The binder, an antibody Fv, covers a largely helical surface on the Darcynin homolog from Granulibacter bethesdensis. The helix offers histidines at one end and acidic side chains around an arginine at the other, while a neighbouring loop and strand add hydrophobic patches.

Target sequence: MQRTYTVTIPSFEPALTVFMLVKTSPEWLGFPVERRFALLEEQFTPILRKHAAHVTLRFFDVEFYATRVTDLWMWDARDHHSYQLLVEDLRETAFWDRYFEIVEILPGVENAYARNYGRPAINA

Starting design: VH: QVQLVQSGAEVKKPGASVKVSCKAFGYFFEMHNIHWVRQAPGQGLEWVGWIMSSGDDTNYAQKFQGRVTMTRDTSISTAYMELSRLRSDDTAVYYCARDNQIHRALDIWGQGTMVTVSS VL: DIQMTQSPSSVSASVGDRVTIACRASESIGRRANWYQQRPGKAPQLLIYAASKLQSGVPSRFSGSGSGTDFTLTINSLQPEDFATYYCQQSYKKRRTFGGGTKLEIK

The two are predicted to dock like this:
Amino acid sequence: MQRTYTVTIPSFEPALTVFMLVKTSPEWLGFPVERRFALLEEQFTPILRKHAAHVTLRFFDVEFYATRVTDLWMWDARDHHSYQLLVEDLRETAFWDRYFEIVEILPGVENAYARNYGRPAINA
Amino acid sequence: QVQLVQSGAEVKKPGASVKVSCKAFGYFFEMHNIHWVRQAPGQGLEWVGWIMSSGDDTNYAQKFQGRVTMTRDTSISTAYMELSRLRSDDTAVYYCARDNQIHRALDIWGQGTMVTVSS
Amino acid sequence: DIQMTQSPSSVSASVGDRVTIACRASESIGRRANWYQQRPGKAPQLLIYAASKLQSGVPSRFSGSGSGTDFTLTINSLQPEDFATYYCQQSYKKRRTFGGGTKLEIK
């Protein structure tokens, strides 16, 4: 199947998608842009690479349409266990609930409603 | 409502094992870790370890390594802590507690299970 | 493992008093210090998380502060139900550790 857009797609079929609603902190916004990217490369990206076979991230800016959060971190995970292993590494960094306040975590299973009733995906 | 309910009191002899259960209600069991904390009579809180409810990954306090085994059964939303080769100084109330998804503090506690080890 | 040193080990105070309890971590834990209250014969209850944030249902007379290695719990205008034992805890590392506790007794 040919892709029409450039997006991050998991290399595996996820059983769990977790949406983290996050808000940039004043501390994070106080850093120069170059420092923000250096911090991401030093602390965040290595964790993403370590878990890449089991969890992937899609990072969305949502601040144009929302005031209570600034970003959405969409995690596609093979299972709950893979997600939790990533979180245990990430929580030991300043990115966990410090540079970005974690406002809410919403775990989801894609098309669970249709699947529970033996029906096609709603938006297929 | 959200709660953790533990198994009843146990009386054991030195050298035996004990297995305490902790059943979760009112939340998605697999999204939180379960911790075990004990308290000997007149003493403070002592962290024993935790288990990921989603898998078999555990972290134990060093003093319990080799004697404690934490398990879970997700089909009945239940965590277990087994402590082997019991000694009299293992006499304590054993609590299970859930960590919060974000700040990871222990936000829900079980009622505690008294384990008495006496000859 | 990160050591959490709590002081004092006990405090005698009267209803209406202001009490401050200190907790020191053996290395920086950022703001990942938590406070629990344990009334006699009861399970512990979470009071403060992330150094200074009140758990739902906790009265505003409780407050927490600190970051790095030094943390405090303050109770303003003590009430009879506040006579209990208080524990700090770090949640920075996978292996958690508790402070030794502070018993708050009626004078």

Numbering runs sequentially along each chain, and binder residues are labelled heavy or light. Every structure and binding effect described here is computed rather than measured. Each design is built on and compared with the baseline, the best design so far, which at first is the starting one.

The first design changes heavy Ser54 to His, light Arg32 to Glu and light Lys94 to Tyr. The serine hydrogen-bonds to target Gln84, the arginine bonds to target backbone, and the lysine pairs with target Asp89 and Glu92. The predicted effect is strongly negative. No reliable binding mode emerges, plausibly in part because two positive charges are removed beside an acidic surface.

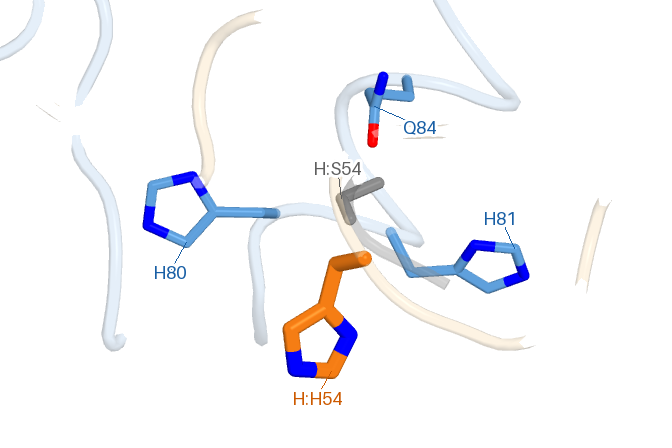
Heavy Ser54 to His near target His80, His81 and Gln84, with the old side chain gray, the new one orange and target residues blue. In every panel, a dashed line is a polar contact in that particular model; the text counts only contacts that most of the models share.

Heavy Asp57 to Gln replaces a hydrogen-bond partner of target His81. Predicted affinity is about the same, and the baseline stands. The glutamine rests against target Leu85 while heavy Ser54 takes up a bond to the histidine, which may compensate.

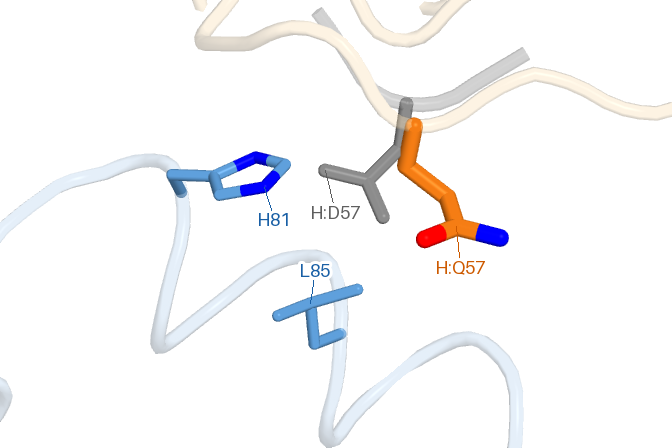
Heavy Asp57 to Gln beside target His81 and Leu85.

Heavy Glu30 to Ile, heavy Met52 to Tyr and light Arg96 to Tyr come together. On the target, the glutamate meets His80, the methionine spans Gln84, Leu85 and Glu88, and the arginine lies near Arg91. By the model, this design is less likely to bind. Light Tyr96 bonds to target Arg91, but the binder shifts, and heavy Met31 leaves target Pro107 while heavy Asn33 loses its hydrogen bonds. The rearrangement may outweigh the gain.

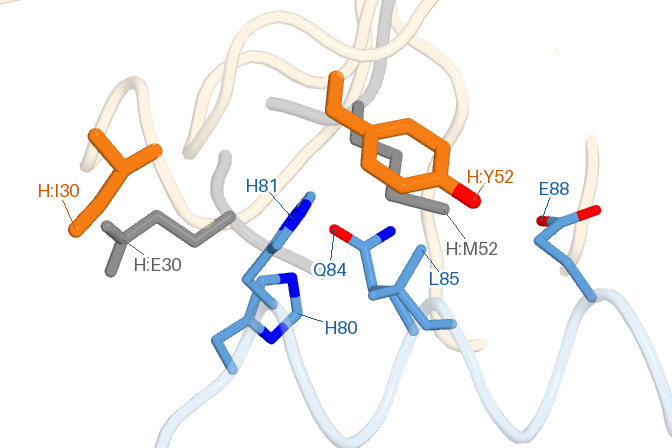
Heavy Met52 to Tyr and Glu30 to Ile, with target His80, His81, Gln84, Leu85 and Glu88.

Light Tyr92 to Asn and light Arg96 to Glu alter a ring that grazes target Arg91 and Glu92 and a positive charge close to that arginine. Predicted affinity is lower. Although charge reversal could create a salt bridge, the glutamate finds no lasting partner, and heavy Met31 again parts from target Pro107.

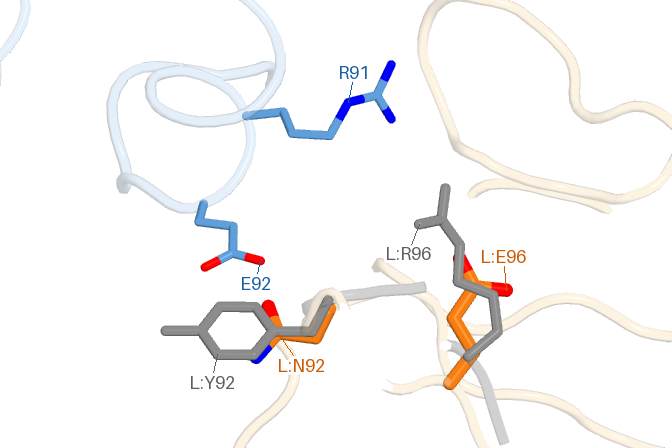
Light Tyr92 to Asn and Arg96 to Glu near target Arg91 and Glu92.

The next design combines heavy Ser54 to Leu, heavy Gln101 to Tyr and heavy Ile102 to Leu. The serine sits against target His80 and His81, the glutamine brushes target Trp96 and Ile105, and the isoleucine lies against target Asp97, Ile102 and Ile105. Binding becomes much less likely, by the model. The complex is too uncertain to read, though crowding or a mismatch of shape could be responsible.

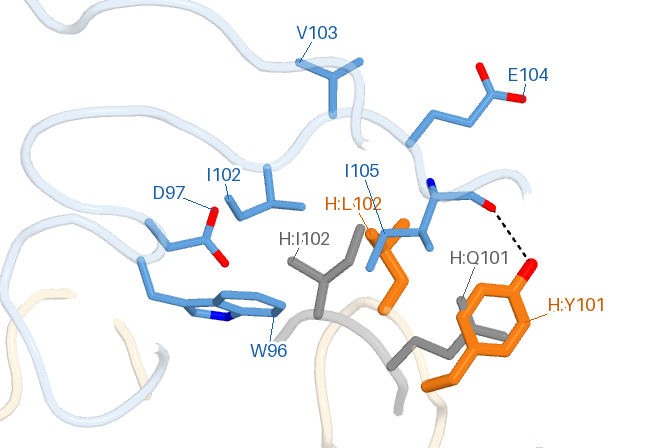
Heavy Ile102 to Leu and Gln101 to Tyr, with target Trp96, Asp97 and Ile102 through Ile105.

Light Arg96 to Tyr, made alone, removes the like charge beside target Arg91. The predicted effect is negative. The tyrosine and heavy Asp99 both engage that arginine, but light Arg32 loses its bond to the same residue's backbone, and heavy Arg104 loses its salt bridge to target Glu88. Relieving an apparent repulsion seems to reorganize the surrounding polar network.

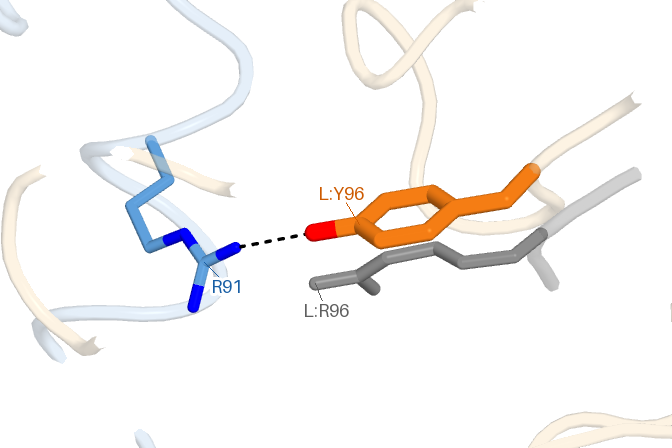
Light Arg96 to Tyr beside target Arg91.

Heavy Met52 to Gln and heavy Ser54 to Leu both change CDR-H2 residues touching target Gln84. Predicted affinity falls sharply, and the binder cannot be placed with confidence. Leucine lacks the serine's hydroxyl and glutamine makes a nonpolar contact polar, so either could contribute.

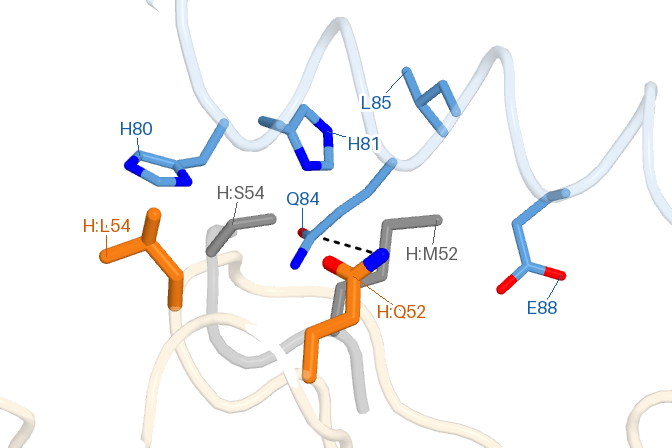
Heavy Met52 to Gln and Ser54 to Leu, with target His80, His81, Gln84, Leu85 and Glu88.

Heavy Met52 to Phe and light Arg96 to Trp put aromatic rings where the methionine lies along the helix and the arginine faces target Arg91. The predicted effect is neutral, and neither is kept. The phenylalanine adds target His81 to the methionine's contacts, while the tryptophan only skims target Arg91. New packing by heavy Phe28 and Met31 may offset losses that again include the heavy Arg104 salt bridge.

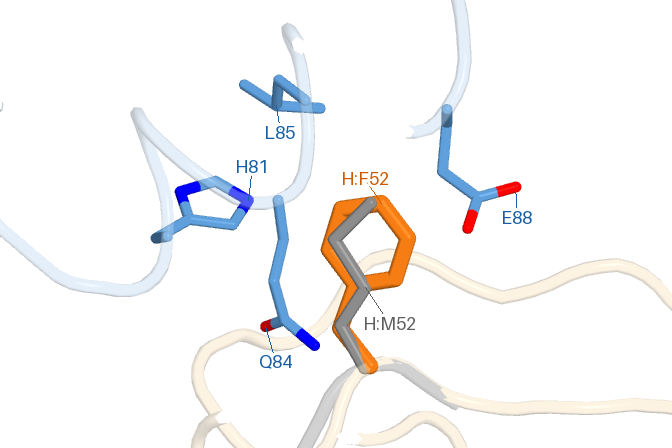
Heavy Met52 to Phe among target His81, Gln84, Leu85 and Glu88.

Heavy Asn33 to Ala accompanies light Arg32 to Tyr. The asparagine hydrogen-bonds to target Gln84 and Glu88, and the arginine to the backbone of target Arg91, Thr93 and Trp96. The model finds this design far less likely to bind and gives it no dependable orientation. Losing the arginine's hold on the backbone is one possible cause, and a gap left by alanine is another.

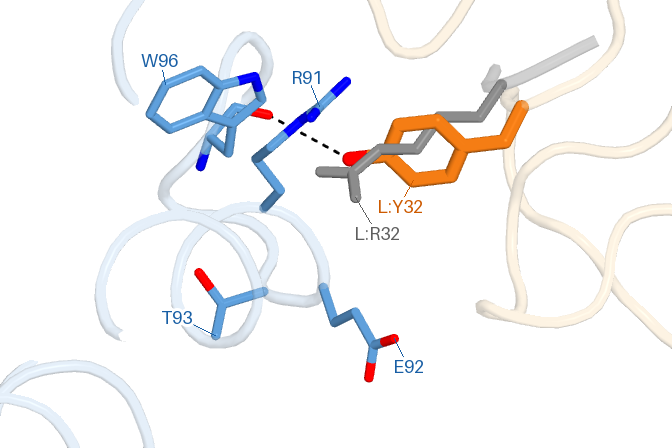
Light Arg32 to Tyr near target Arg91, Glu92, Thr93 and Trp96.

Heavy Met31 to Leu changes a CDR-H1 side chain lodged among target His80, Tyr83 and Pro107. Predicted affinity drops. Leucine keeps only the histidine contact, suggesting that this site needs methionine's reach and flexibility as well as its hydrophobicity.

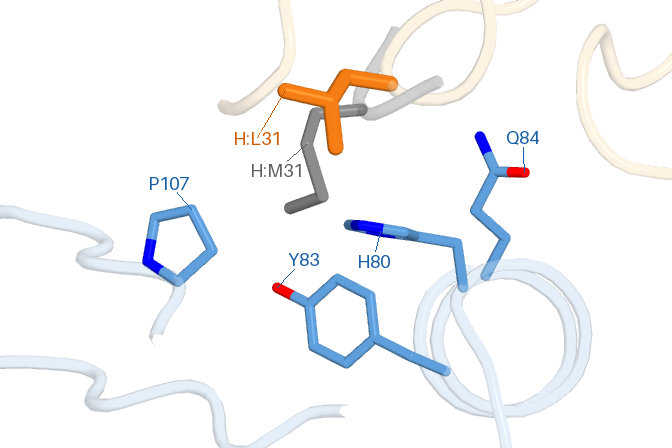
Heavy Met31 to Leu, with target His80, Tyr83, Gln84 and Pro107.

Another design takes heavy Glu30 to Thr, heavy His32 to Glu and heavy Gln101 to Trp. The glutamate rests on target His80, while the histidine lightly touches target Gln84 and the glutamine target Trp96 and Ile105. A large negative effect is predicted. No trustworthy contacts remain to explain it.

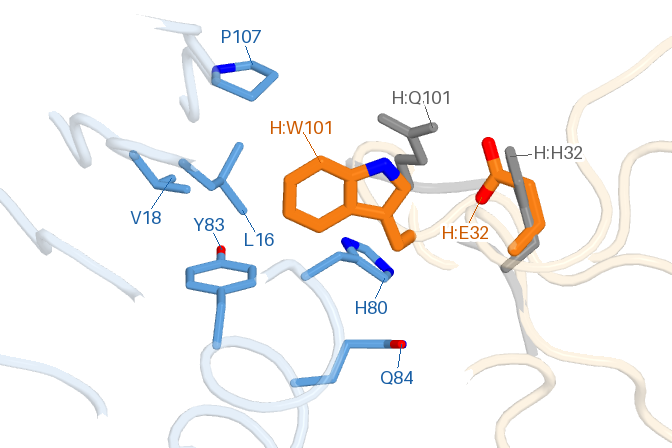
Heavy Gln101 to Trp and His32 to Glu near target Leu16, Val18, His80, Tyr83, Gln84 and Pro107, with the old binder laid onto the new pose.

Heavy Met31 to Thr, heavy Met52 to Arg and light Tyr92 to Asp replace both methionines that meet the helix, plus the tyrosine bordering target Glu92. Predicted affinity is far lower. The binding mode is unresolved, but trading nonpolar packing for polar and charged groups is a likely cost.

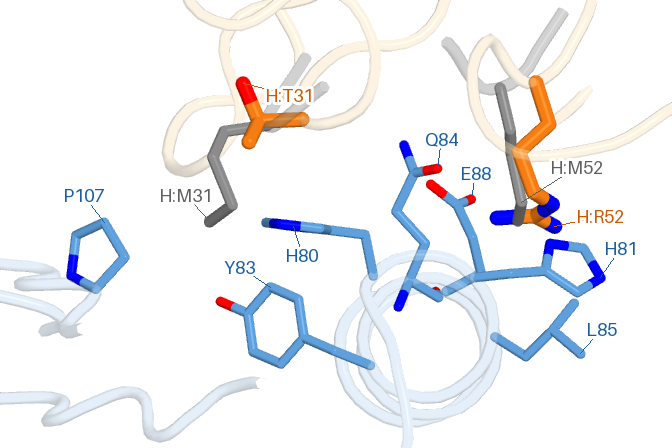
Heavy Met52 to Arg and Met31 to Thr, with target residues including His80, Tyr83, Leu85 and Pro107.

Heavy Met31 to Ser, heavy Met52 to Ser and heavy Asp57 to His change the same methionines and the partner of target His81. The predicted effect is negative. The binder slides, bringing the heavy Ser31 backbone to target Arg91, and heavy Ser52 and His57 to target Glu88. These polar contacts apparently do not repay the lost packing.

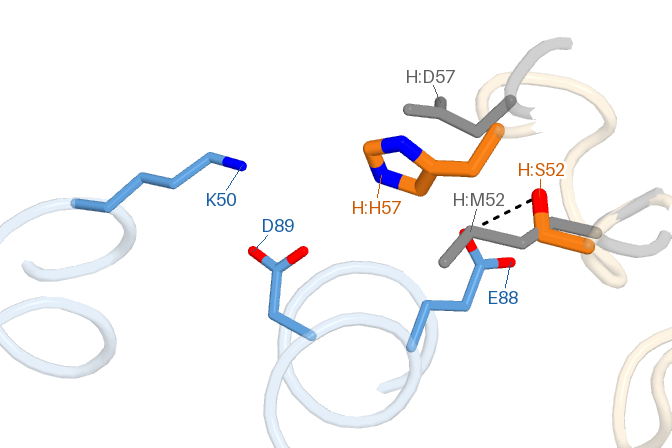
Heavy Met52 to Ser and Asp57 to His near target Lys50, Glu88 and Asp89, with the old binder laid onto the new pose.

Heavy Ile102 to Ser alters the CDR-H3 residue whose backbone bonds to target Trp96 and whose side chain meets target Ile102 and Ile105. By the model, binding is much less likely. This replacement alone leaves no well-defined complex, which suggests that the isoleucine is a hydrophobic anchor.

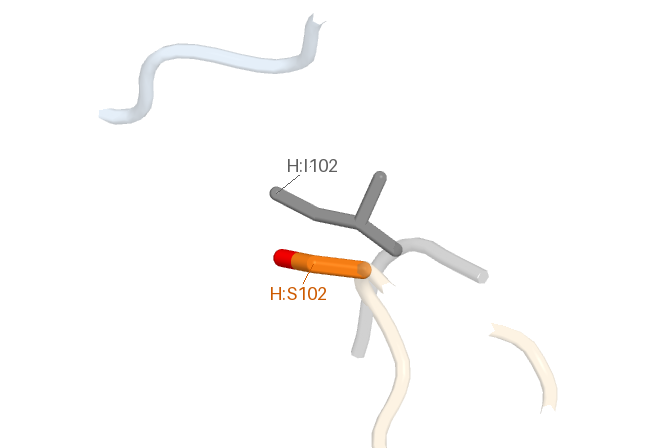
Heavy Ile102 to Ser, with the old binder laid onto the new pose and no target residue close enough to draw.

Heavy Glu30 to Leu, light Arg31 to Lys and light Lys94 to Arg follow. The glutamate touches target His80, the arginine has no steady partner, and the lysine bridges target Asp89 and Glu92. Predicted affinity is higher, and all three replacements enter the baseline. Light Arg94 keeps both salt bridges and adds a bond to the backbone of target Glu88, heavy Leu30 stays against the histidine, and light Lys31 remains free. Arginine's broader hydrogen-bonding group may help, although its share is not isolated.

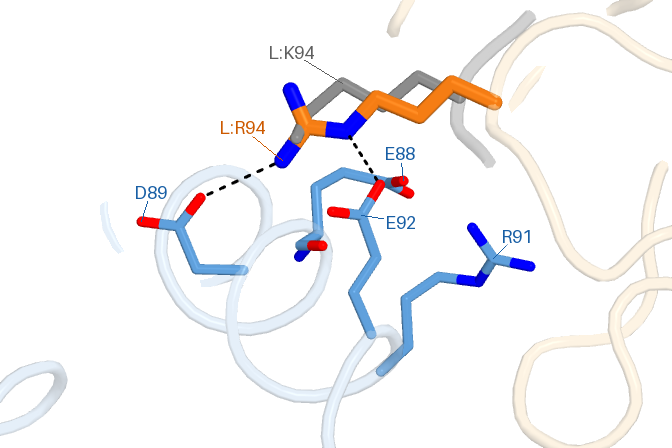
Light Lys94 to Arg, with target Glu88, Asp89, Arg91 and Glu92.

Heavy Asn33 to Leu exchanges the amide bonded to target Gln84 and Glu88 for a hydrocarbon of similar size. The predicted effect is positive, and the leucine is carried forward. It touches both residues only lightly, but the heavy His32 backbone now bonds to target Gln84 and heavy Met52 regains target Glu88. The amide's bonds may have done little more than repay the cost of shedding water.

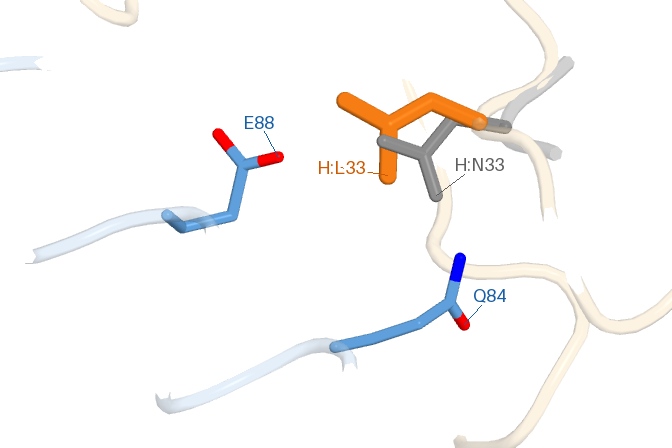
Heavy Asn33 to Leu beside target Gln84 and Glu88.

Heavy Met52 to Ile is paired with light Gly30 to Tyr. The methionine covers target Gln84, Leu85 and Glu88, whereas the glycine makes no lasting contact. This design is more likely to bind, by the model, and becomes the baseline. The isoleucine keeps only the glutamine contact, heavy Asp57 takes over target Leu85, and the tyrosine reaches target Arg98. The wider footprint may explain the gain, but either replacement could contribute.

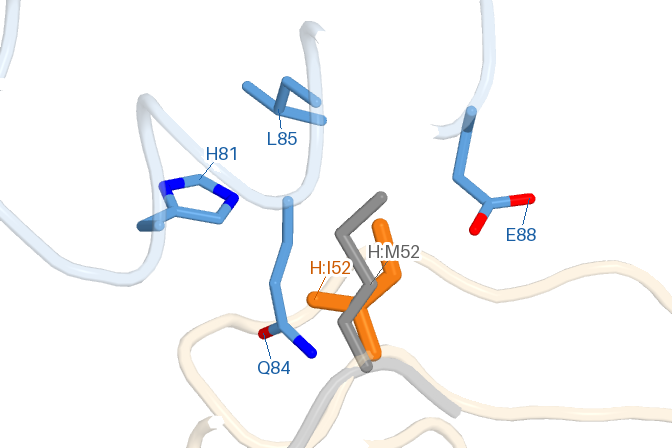
Heavy Met52 to Ile among target His81, Gln84, Leu85 and Glu88.

Heavy Ser54 to Tyr comes with heavy Gln101 to Ala. The serine now bonds to target Gln84 and the backbone of target His81, while the glutamine grazes target Trp96 and Ile105. Predicted affinity is lower. The tyrosine reaches target Asp79 but gives up the serine's bonds, and heavy His32 also lets go of target Gln84. Since alanine keeps the same faint contacts, the tyrosine is the likelier cause.

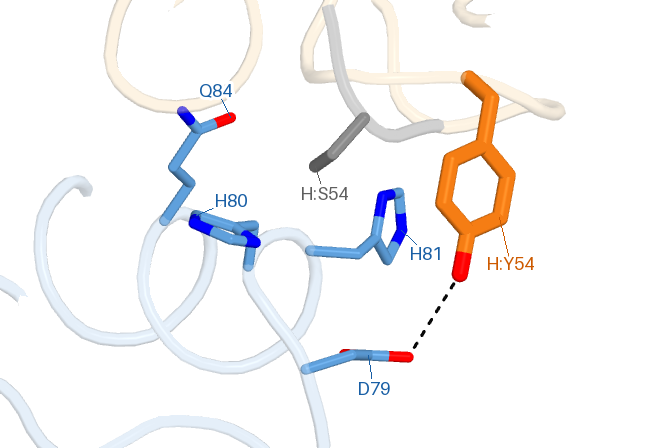
Heavy Ser54 to Tyr, with target Asp79, His80, His81 and Gln84.

Heavy Met31 to Leu, heavy Ile102 to Asn and light Arg94 to Tyr change the residues facing target Tyr83, Ile105 and Asp89, respectively. The predicted effect is strongly negative. No credible arrangement emerges, probably because two nonpolar contacts and the pairing with the acidic patch are disturbed at once.

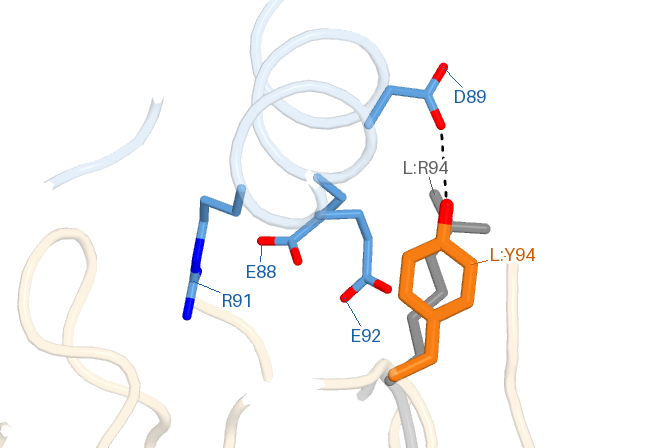
Light Arg94 to Tyr near target Glu88, Asp89, Arg91 and Glu92.

The best design overall carries heavy Leu30, Leu33 and Ile52 with light Tyr30, Lys31 and Arg94. Its predicted affinity is far higher than that of the starting design, and its interface is modelled with confidence.

Final design: VH: QVQLVQSGAEVKKPGASVKVSCKAFGYFFLMHLIHWVRQAPGQGLEWVGWIISSGDDTNYAQKFQGRVTMTRDTSISTAYMELSRLRSDDTAVYYCARDNQIHRALDIWGQGTMVTVSS VL: DIQMTQSPSSVSASVGDRVTIACRASESIYKRANWYQQRPGKAPQLLIYAASKLQSGVPSRFSGSGSGTDFTLTINSLQPEDFATYYCQQSYKRRRTFGGGTKLEIK

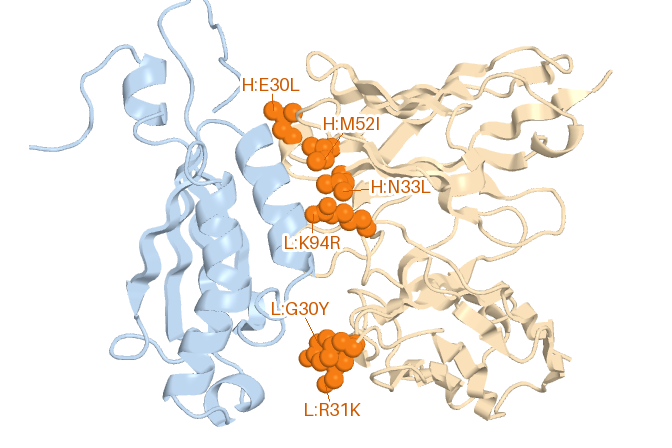
The final complex, with the target pale blue, the binder pale orange and side chains that differ from the start as orange spheres.

The predictions favor a binder with two well-fitted nonpolar anchors: isoleucine at heavy 102 against target Ile102 and Ile105, and a long, flexible methionine at heavy 31 reaching target Tyr83 and Pro107. Single replacements support both, and also favor leucine over asparagine at heavy 33. Aliphatic side chains at heavy 30 and 52 and a tyrosine at light 30 against target Arg98 appear suitable, though only combined replacements support them.

On similarly combined evidence, the polar contacts are best served by a small hydrogen-bonding serine at heavy 54 near target His81 and Gln84, arginine at light 32 against the target backbone, and a positive side chain, preferably arginine, at light 94 for target Asp89 and Glu92. The predictions discourage bulk at heavy 54, short or polar side chains at either anchor, and loss of those light-chain charges. Nor does every like-charge pair need repair, since no tested replacement of light Arg96, beside target Arg91, yields a design with higher predicted affinity.